Mutating a minibinder against ribonuclease VapC

The target was ribonuclease VapC from Pseudomonadota.

Target sequence: MKYLLDTNAISHALKFPAGPVGRRLFEEDADALCTSIVVVAELRFGYMRRGSERLKRDVETLVGSLDILPWESPAEWKYAELRLALERAGTPIGQMDMLIAAHALALDAVVVTANEREFAQVPGLKVENWERD

Starting binder sequence: SYRELFERLRREILEEARERGMSPEAIRILEELFGEVDDDGDGDDEDDLMTVMLLAKLAYKKFRKQ

All structures and outcomes described here were computed rather than measured, and real binding may differ.

The first step tested Leu58→Phe/Lys62→Val in the binder's third helix, and the prediction was a downgrade from the starting design. One mutation enlarged a hydrophobic side chain and the other removed a positive charge. Neither design could be placed reliably on the target, so no contacts explained the loss, and the starting design remained the current lead.

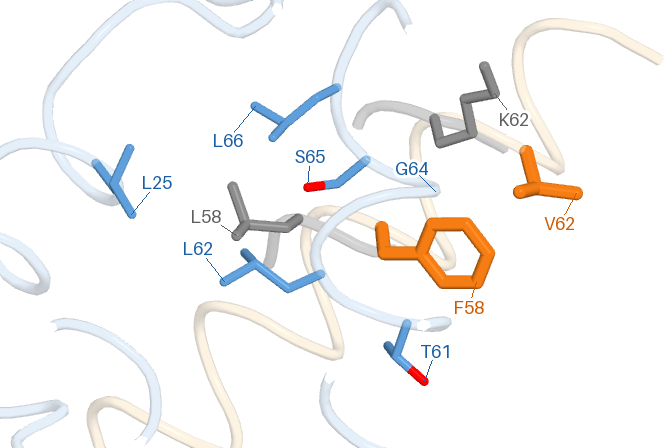
Leu58→Phe/Lys62→Val, with old side chains in gray, new ones in orange, and target residues including Leu25, Leu62 and Ser65 in blue. Each close-up shows one of several predicted models, with close polar atoms joined by dashes; a bond that most other predictions lack is treated as absent in the text.

With Glu46→Gly/Lys62→Arg, also in helix 3, predicted binding deteriorated against the current lead. The binder's placement stayed uncertain. Arginine kept the charge at 62, while glycine removed an acid and tends to loosen helices, but their effects could not be separated.

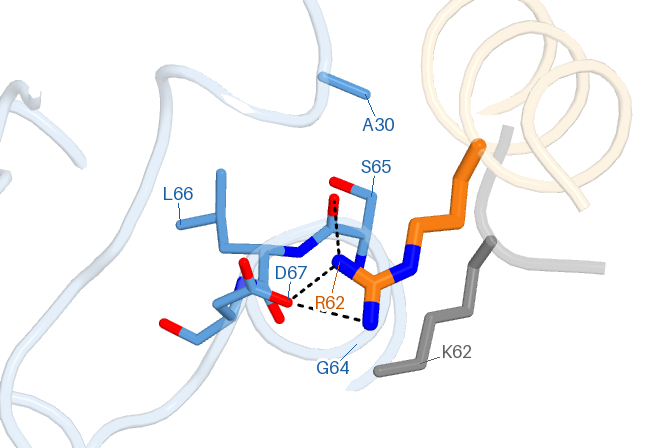
Lys62→Arg, with target residues Gly64, Ser65 and Asp67.

The Leu55→Phe change seemed to do nothing for predicted binding, and was not kept. An aromatic ring in place of this helix 3 leucine left the binder without a well-defined position on the target.

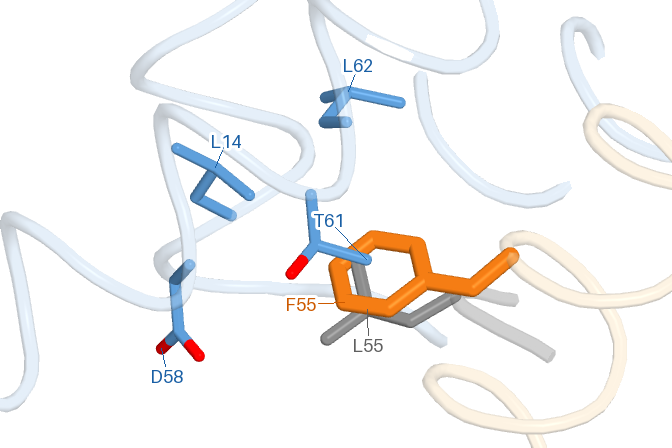
Leu55→Phe, with target residues Asp58, Thr61 and Leu62.

The Glu36→Lys/Lys61→Glu variant was compared with the current lead, and its modelled binding was judged worse. It reversed one charge in helix 2 and another in helix 3. Net charge was unchanged, suggesting that the location of the charges mattered, though there was no dependable interface to inspect.

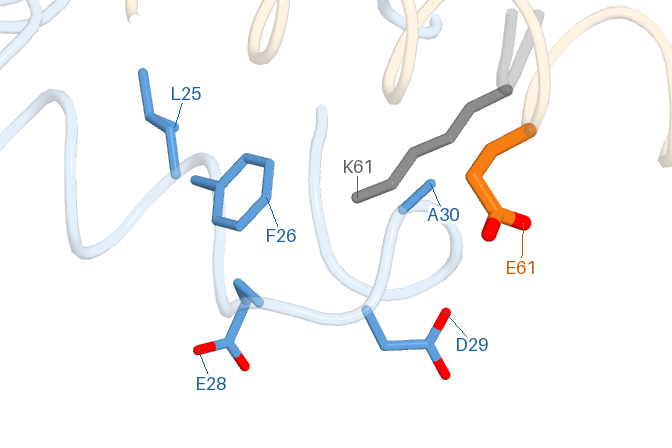
Lys61→Glu, with target residues Leu25, Phe26 and Glu28.

Checked computationally, Met50→Ala/Lys61→Ser looked like a wash. Both mutations shortened long side chains in helix 3, and the second also removed a charge. The binding arrangement remained unresolved, and the pair was set aside.

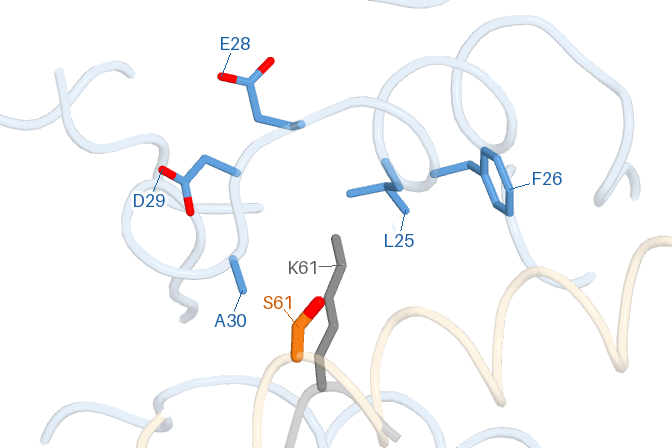
Lys61→Ser, with target residues Leu25, Phe26 and Glu28.

With Leu54→Phe/Lys62→Ile, predicted binding held steady. Adding hydrophobic bulk to helix 3 in this way did not settle the binder onto the target, and the current lead stood.

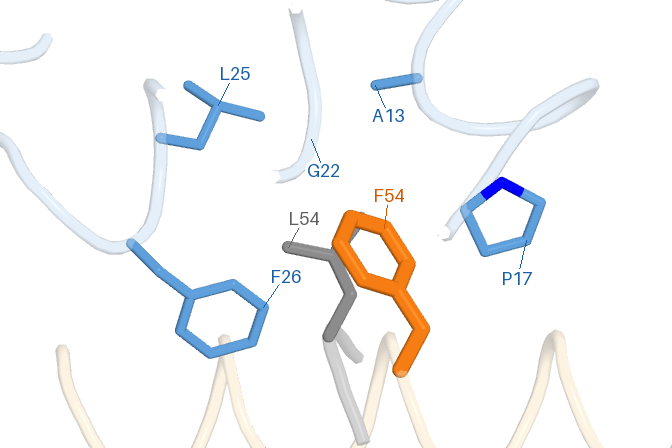
Leu54→Phe, with target residues Pro17, Gly22 and Phe26.

The Glu46→Phe change seemed to hurt modelled binding. It exchanged an acid in helix 3 for a large nonpolar ring, but no trustworthy contacts showed why that was unfavorable.

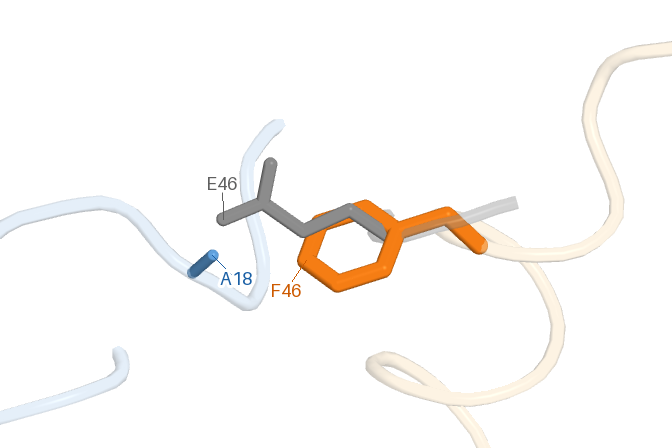
Glu46→Phe, with target residue Ala18.

Weighed against the current lead, Lys62→Gln was predicted to bind worse. Glutamine is polar but shorter than lysine and uncharged, so reach or charge may have mattered at this helix 3 position. With neither complex well defined, that remained a guess.

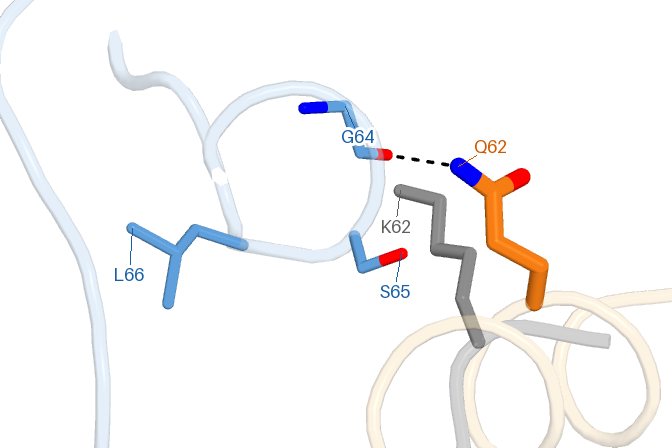
Lys62→Gln, with target residues Gly64, Ser65 and Leu66.

The next step tested Met50→Ala alone, and the prediction was a large upgrade. The binder now took up a well-defined position, with Ala50 of helix 3 resting against target Pro17. Alanine is small and favors helices, and it plausibly allowed a close approach that methionine had obstructed. The same mutation had brought no gain alongside Lys61→Ser, which suggested that the benefit depended on binder Lys61. This design became the current lead.

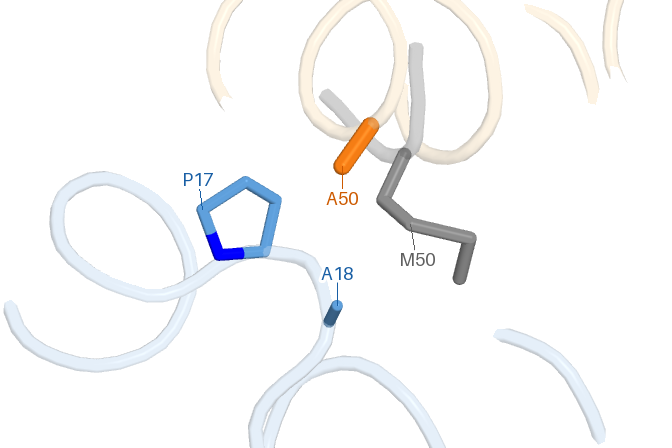
Met50→Ala, with target residues Pro17 and Ala18.

With Leu33→Asp/Leu54→Tyr, predicted binding deteriorated sharply. Binder Leu33, in helix 2, had lain against target Thr61, and Leu54, in helix 3, against target Pro17, Gly22 and Phe26. The variant no longer had a reliable placement. Burying a charge at 33 or fitting a larger, hydroxyl-bearing ring at 54 could each have been responsible.

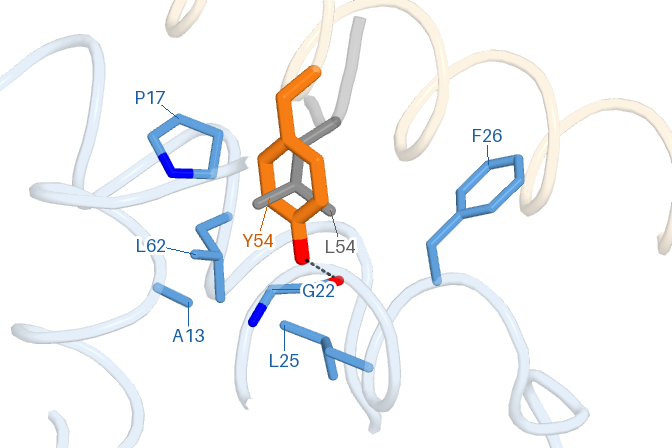
Leu54→Tyr, with target residues Pro17, Gly22 and Phe26.

The Leu9→Gln/Met53→His change seemed to hurt badly in the prediction. Binder Leu9, in helix 1, had leaned on target Phe26, which Met53 in helix 3 only grazed. After the change, the complex became uncertain. Both replacements were more polar, and probably made poorer neighbors for that aromatic ring.

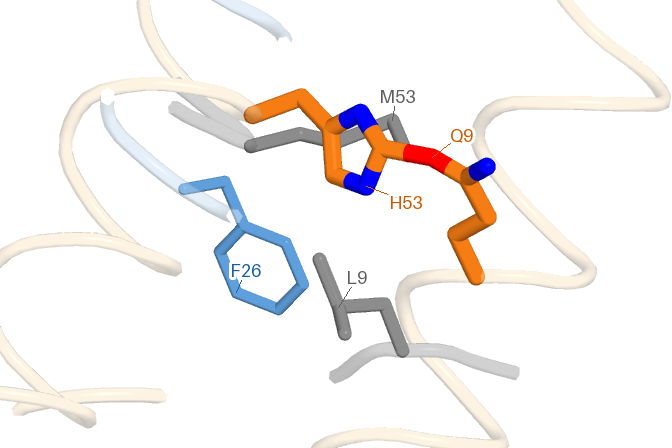
Leu9→Gln/Met53→His, with target residue Phe26.

The Glu36→Phe/Lys65→Arg variant was compared with the current lead, and its predicted binding was judged better. In helix 2, binder Glu36 had sat near the similarly negative target Asp58, whereas Phe36 lay against target Arg57. In helix 3, Arg65 kept the lysine's contact and salt bridge with target Asp31, while also touching Ala30 and pairing with Asp67. Binder Asp40 gained salt bridges to target Arg54 and Arg57 as well. Relief of repulsion and arginine's broader charged group may both have helped, and both mutations were carried forward.

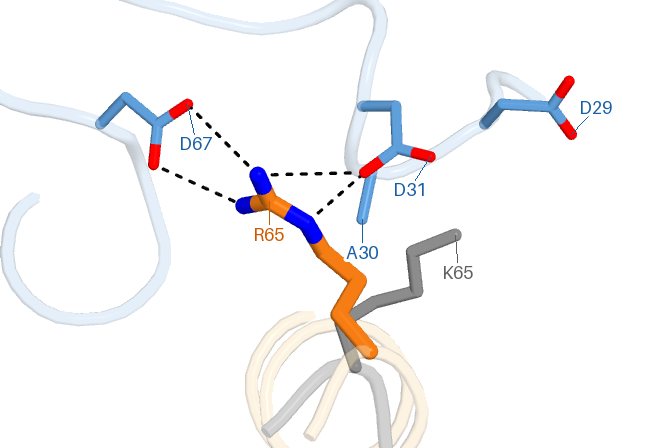
Lys65→Arg, with target residues Ala30, Asp31 and Asp67.

Checked computationally, Phe36→Tyr/Arg65→Tyr looked like a major downgrade. Tyr36 still met target Arg57, and Tyr65 still met target Ala30 and Asp31, but the neutral ring at 65 could form no salt bridges. Binder Asp40 also lost target Arg54, and binder Leu9 lost target Phe26, although binder Lys61 gained a contact with target Ala30. The missing charge pairs were a likely cause, but neither mutation was tested alone.

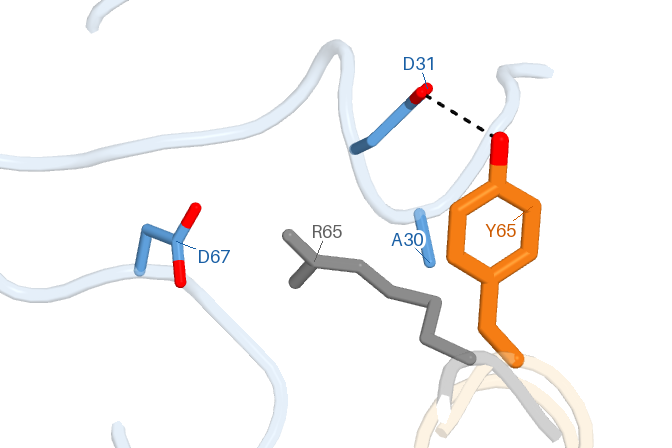
Arg65→Tyr, with target residues Ala30, Asp31 and Asp67.

With Leu55→Asn/Lys61→Leu, modelled binding fell far below the current lead. Binder Leu55 had nestled against target Asp58, Thr61 and Leu62, while Lys61 had hydrogen-bonded to the backbone of target Leu25, Phe26 and Glu28. The variant could not be positioned with confidence. Asparagine offers little nonpolar surface and a leucine side chain cannot donate hydrogen bonds, so either could have undone the fit.

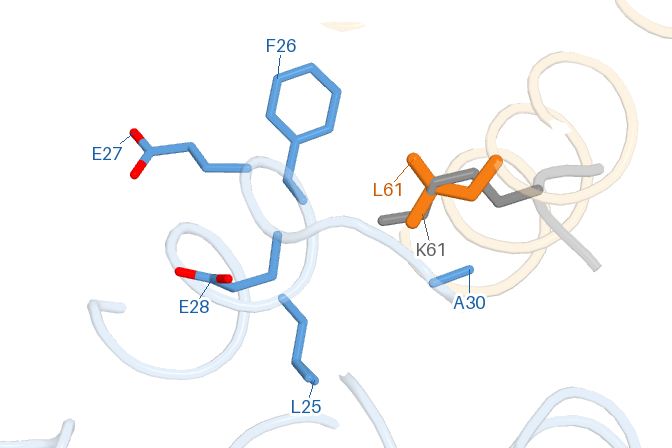
Lys61→Leu, with target residues Leu25, Phe26 and Glu28.

The Lys62→His change seemed to do great harm to predicted binding. Binder Lys62 had hydrogen-bonded to the backbone of target Gly64 and lain along Ser65, and with histidine the binder lost its defined placement. The shorter, mostly neutral ring presumably could not stand in for lysine's flexible chain and charged tip.

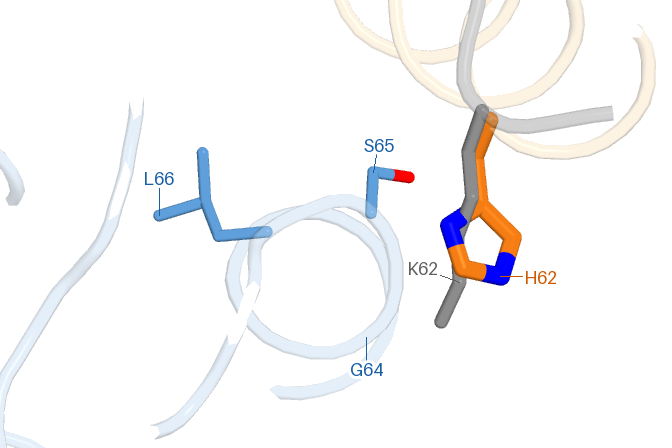
Lys62→His, with target residues Gly64, Ser65 and Leu66.

Set against the current lead, Asp40→Thr/Leu55→Trp was predicted to bind far worse. No reliable complex emerged. Threonine removed the helix 2 charge that had paired with target Arg54 and Arg57, and tryptophan may have been too bulky beside target Thr61 and Leu62. Phenylalanine at 55 had earlier been neutral, but in a design with no settled interface to disrupt.

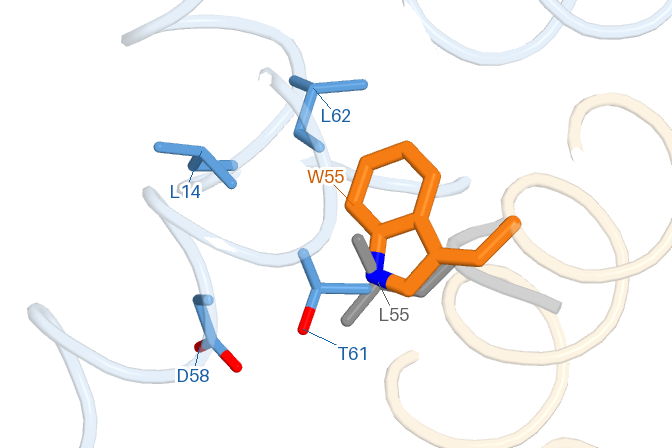
Leu55→Trp, with target residues Asp58, Thr61 and Leu62.

The next step tested Ala26→Ser/Leu33→Ile in helix 2, and the prediction was an upgrade. Binder position 26 made no consistent target contact before or after. Ile33 touched target Thr61 as leucine had, and binder Phe36 now reached Thr61 too. Isoleucine's different branching may have adjusted the local packing, though an indirect effect of serine could not be excluded. Both mutations joined the current lead.

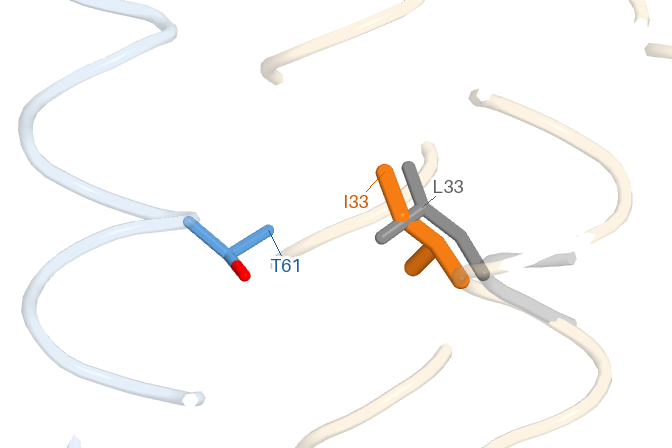
Leu33→Ile, with target residue Thr61.

With Pro24→Ala/Lys62→His, predicted binding declined. Binder position 24, in helix 2, had no lasting contact with the target in either form. His62 still lay against target Ser65, but its hydrogen bond went to the backbone of Ser65 rather than Gly64. The loss agreed with the earlier histidine result, although Ala24 may also have played a part.

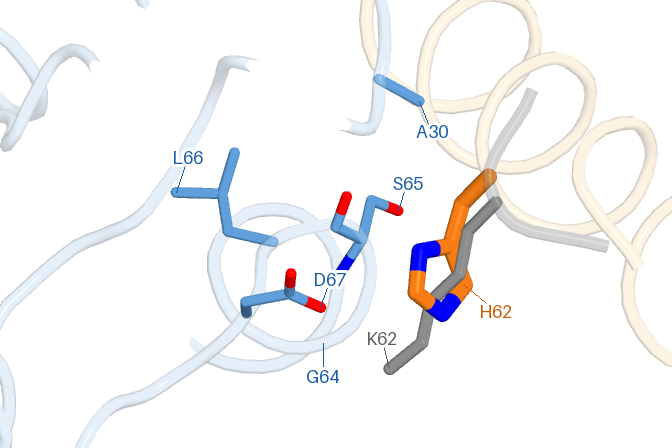
Lys62→His, with target residues Gly64, Ser65 and Asp67.

The best design overall carried Ala26→Ser/Leu33→Ile/Glu36→Phe/Met50→Ala/Lys65→Arg. It was predicted to bind far better than the starting design, with a confidently modelled interface.

Final binder sequence: SYRELFERLRREILEEARERGMSPESIRILEEIFGFVDDDGDGDDEDDLATVMLLAKLAYKKFRRQ

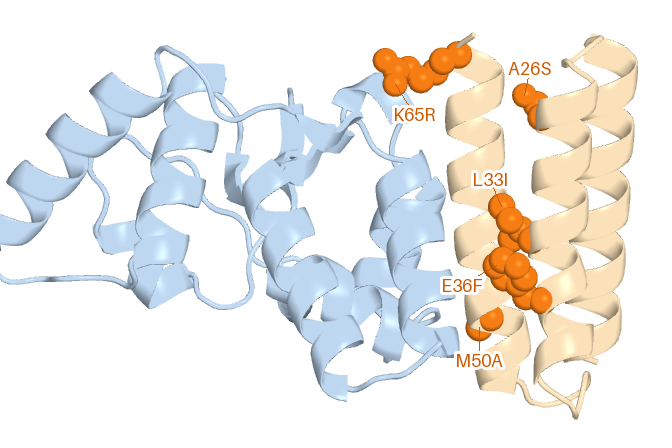
The final complex, with the target in pale blue, the binder in pale orange, and side chains that differ from the start as orange spheres.

The predictions favored a binder with a nonpolar face on helix 3. That meant a small alanine at 50, alongside Thr51, against target Pro17, and leucines at 54, 55 and 58 covering the patch around target Leu25, Phe26 and Leu62. Binder Leu9 added packing on target Phe26, while Ile33 and Phe36 met target Thr61.

Around that face, they favored complementary charges and long hydrogen-bond donors. Binder Asp40 and Asp48 paired with target Arg54, Asp40 also with target Arg57, and binder Arg65 with target Asp31 and Asp67. Lysines at binder positions 61 and 62 reached the target backbone.

The clearest things to avoid, from single mutations, were methionine at 50, histidine or glutamine at 62 and, in the starting design, phenylalanine at 46. Paired mutations suggested, less directly, that the predictions also disfavored polar or oversized side chains on the nonpolar face, an acid at 36 near target Asp58, and loss of the charged side chains at 40, 61 and 65.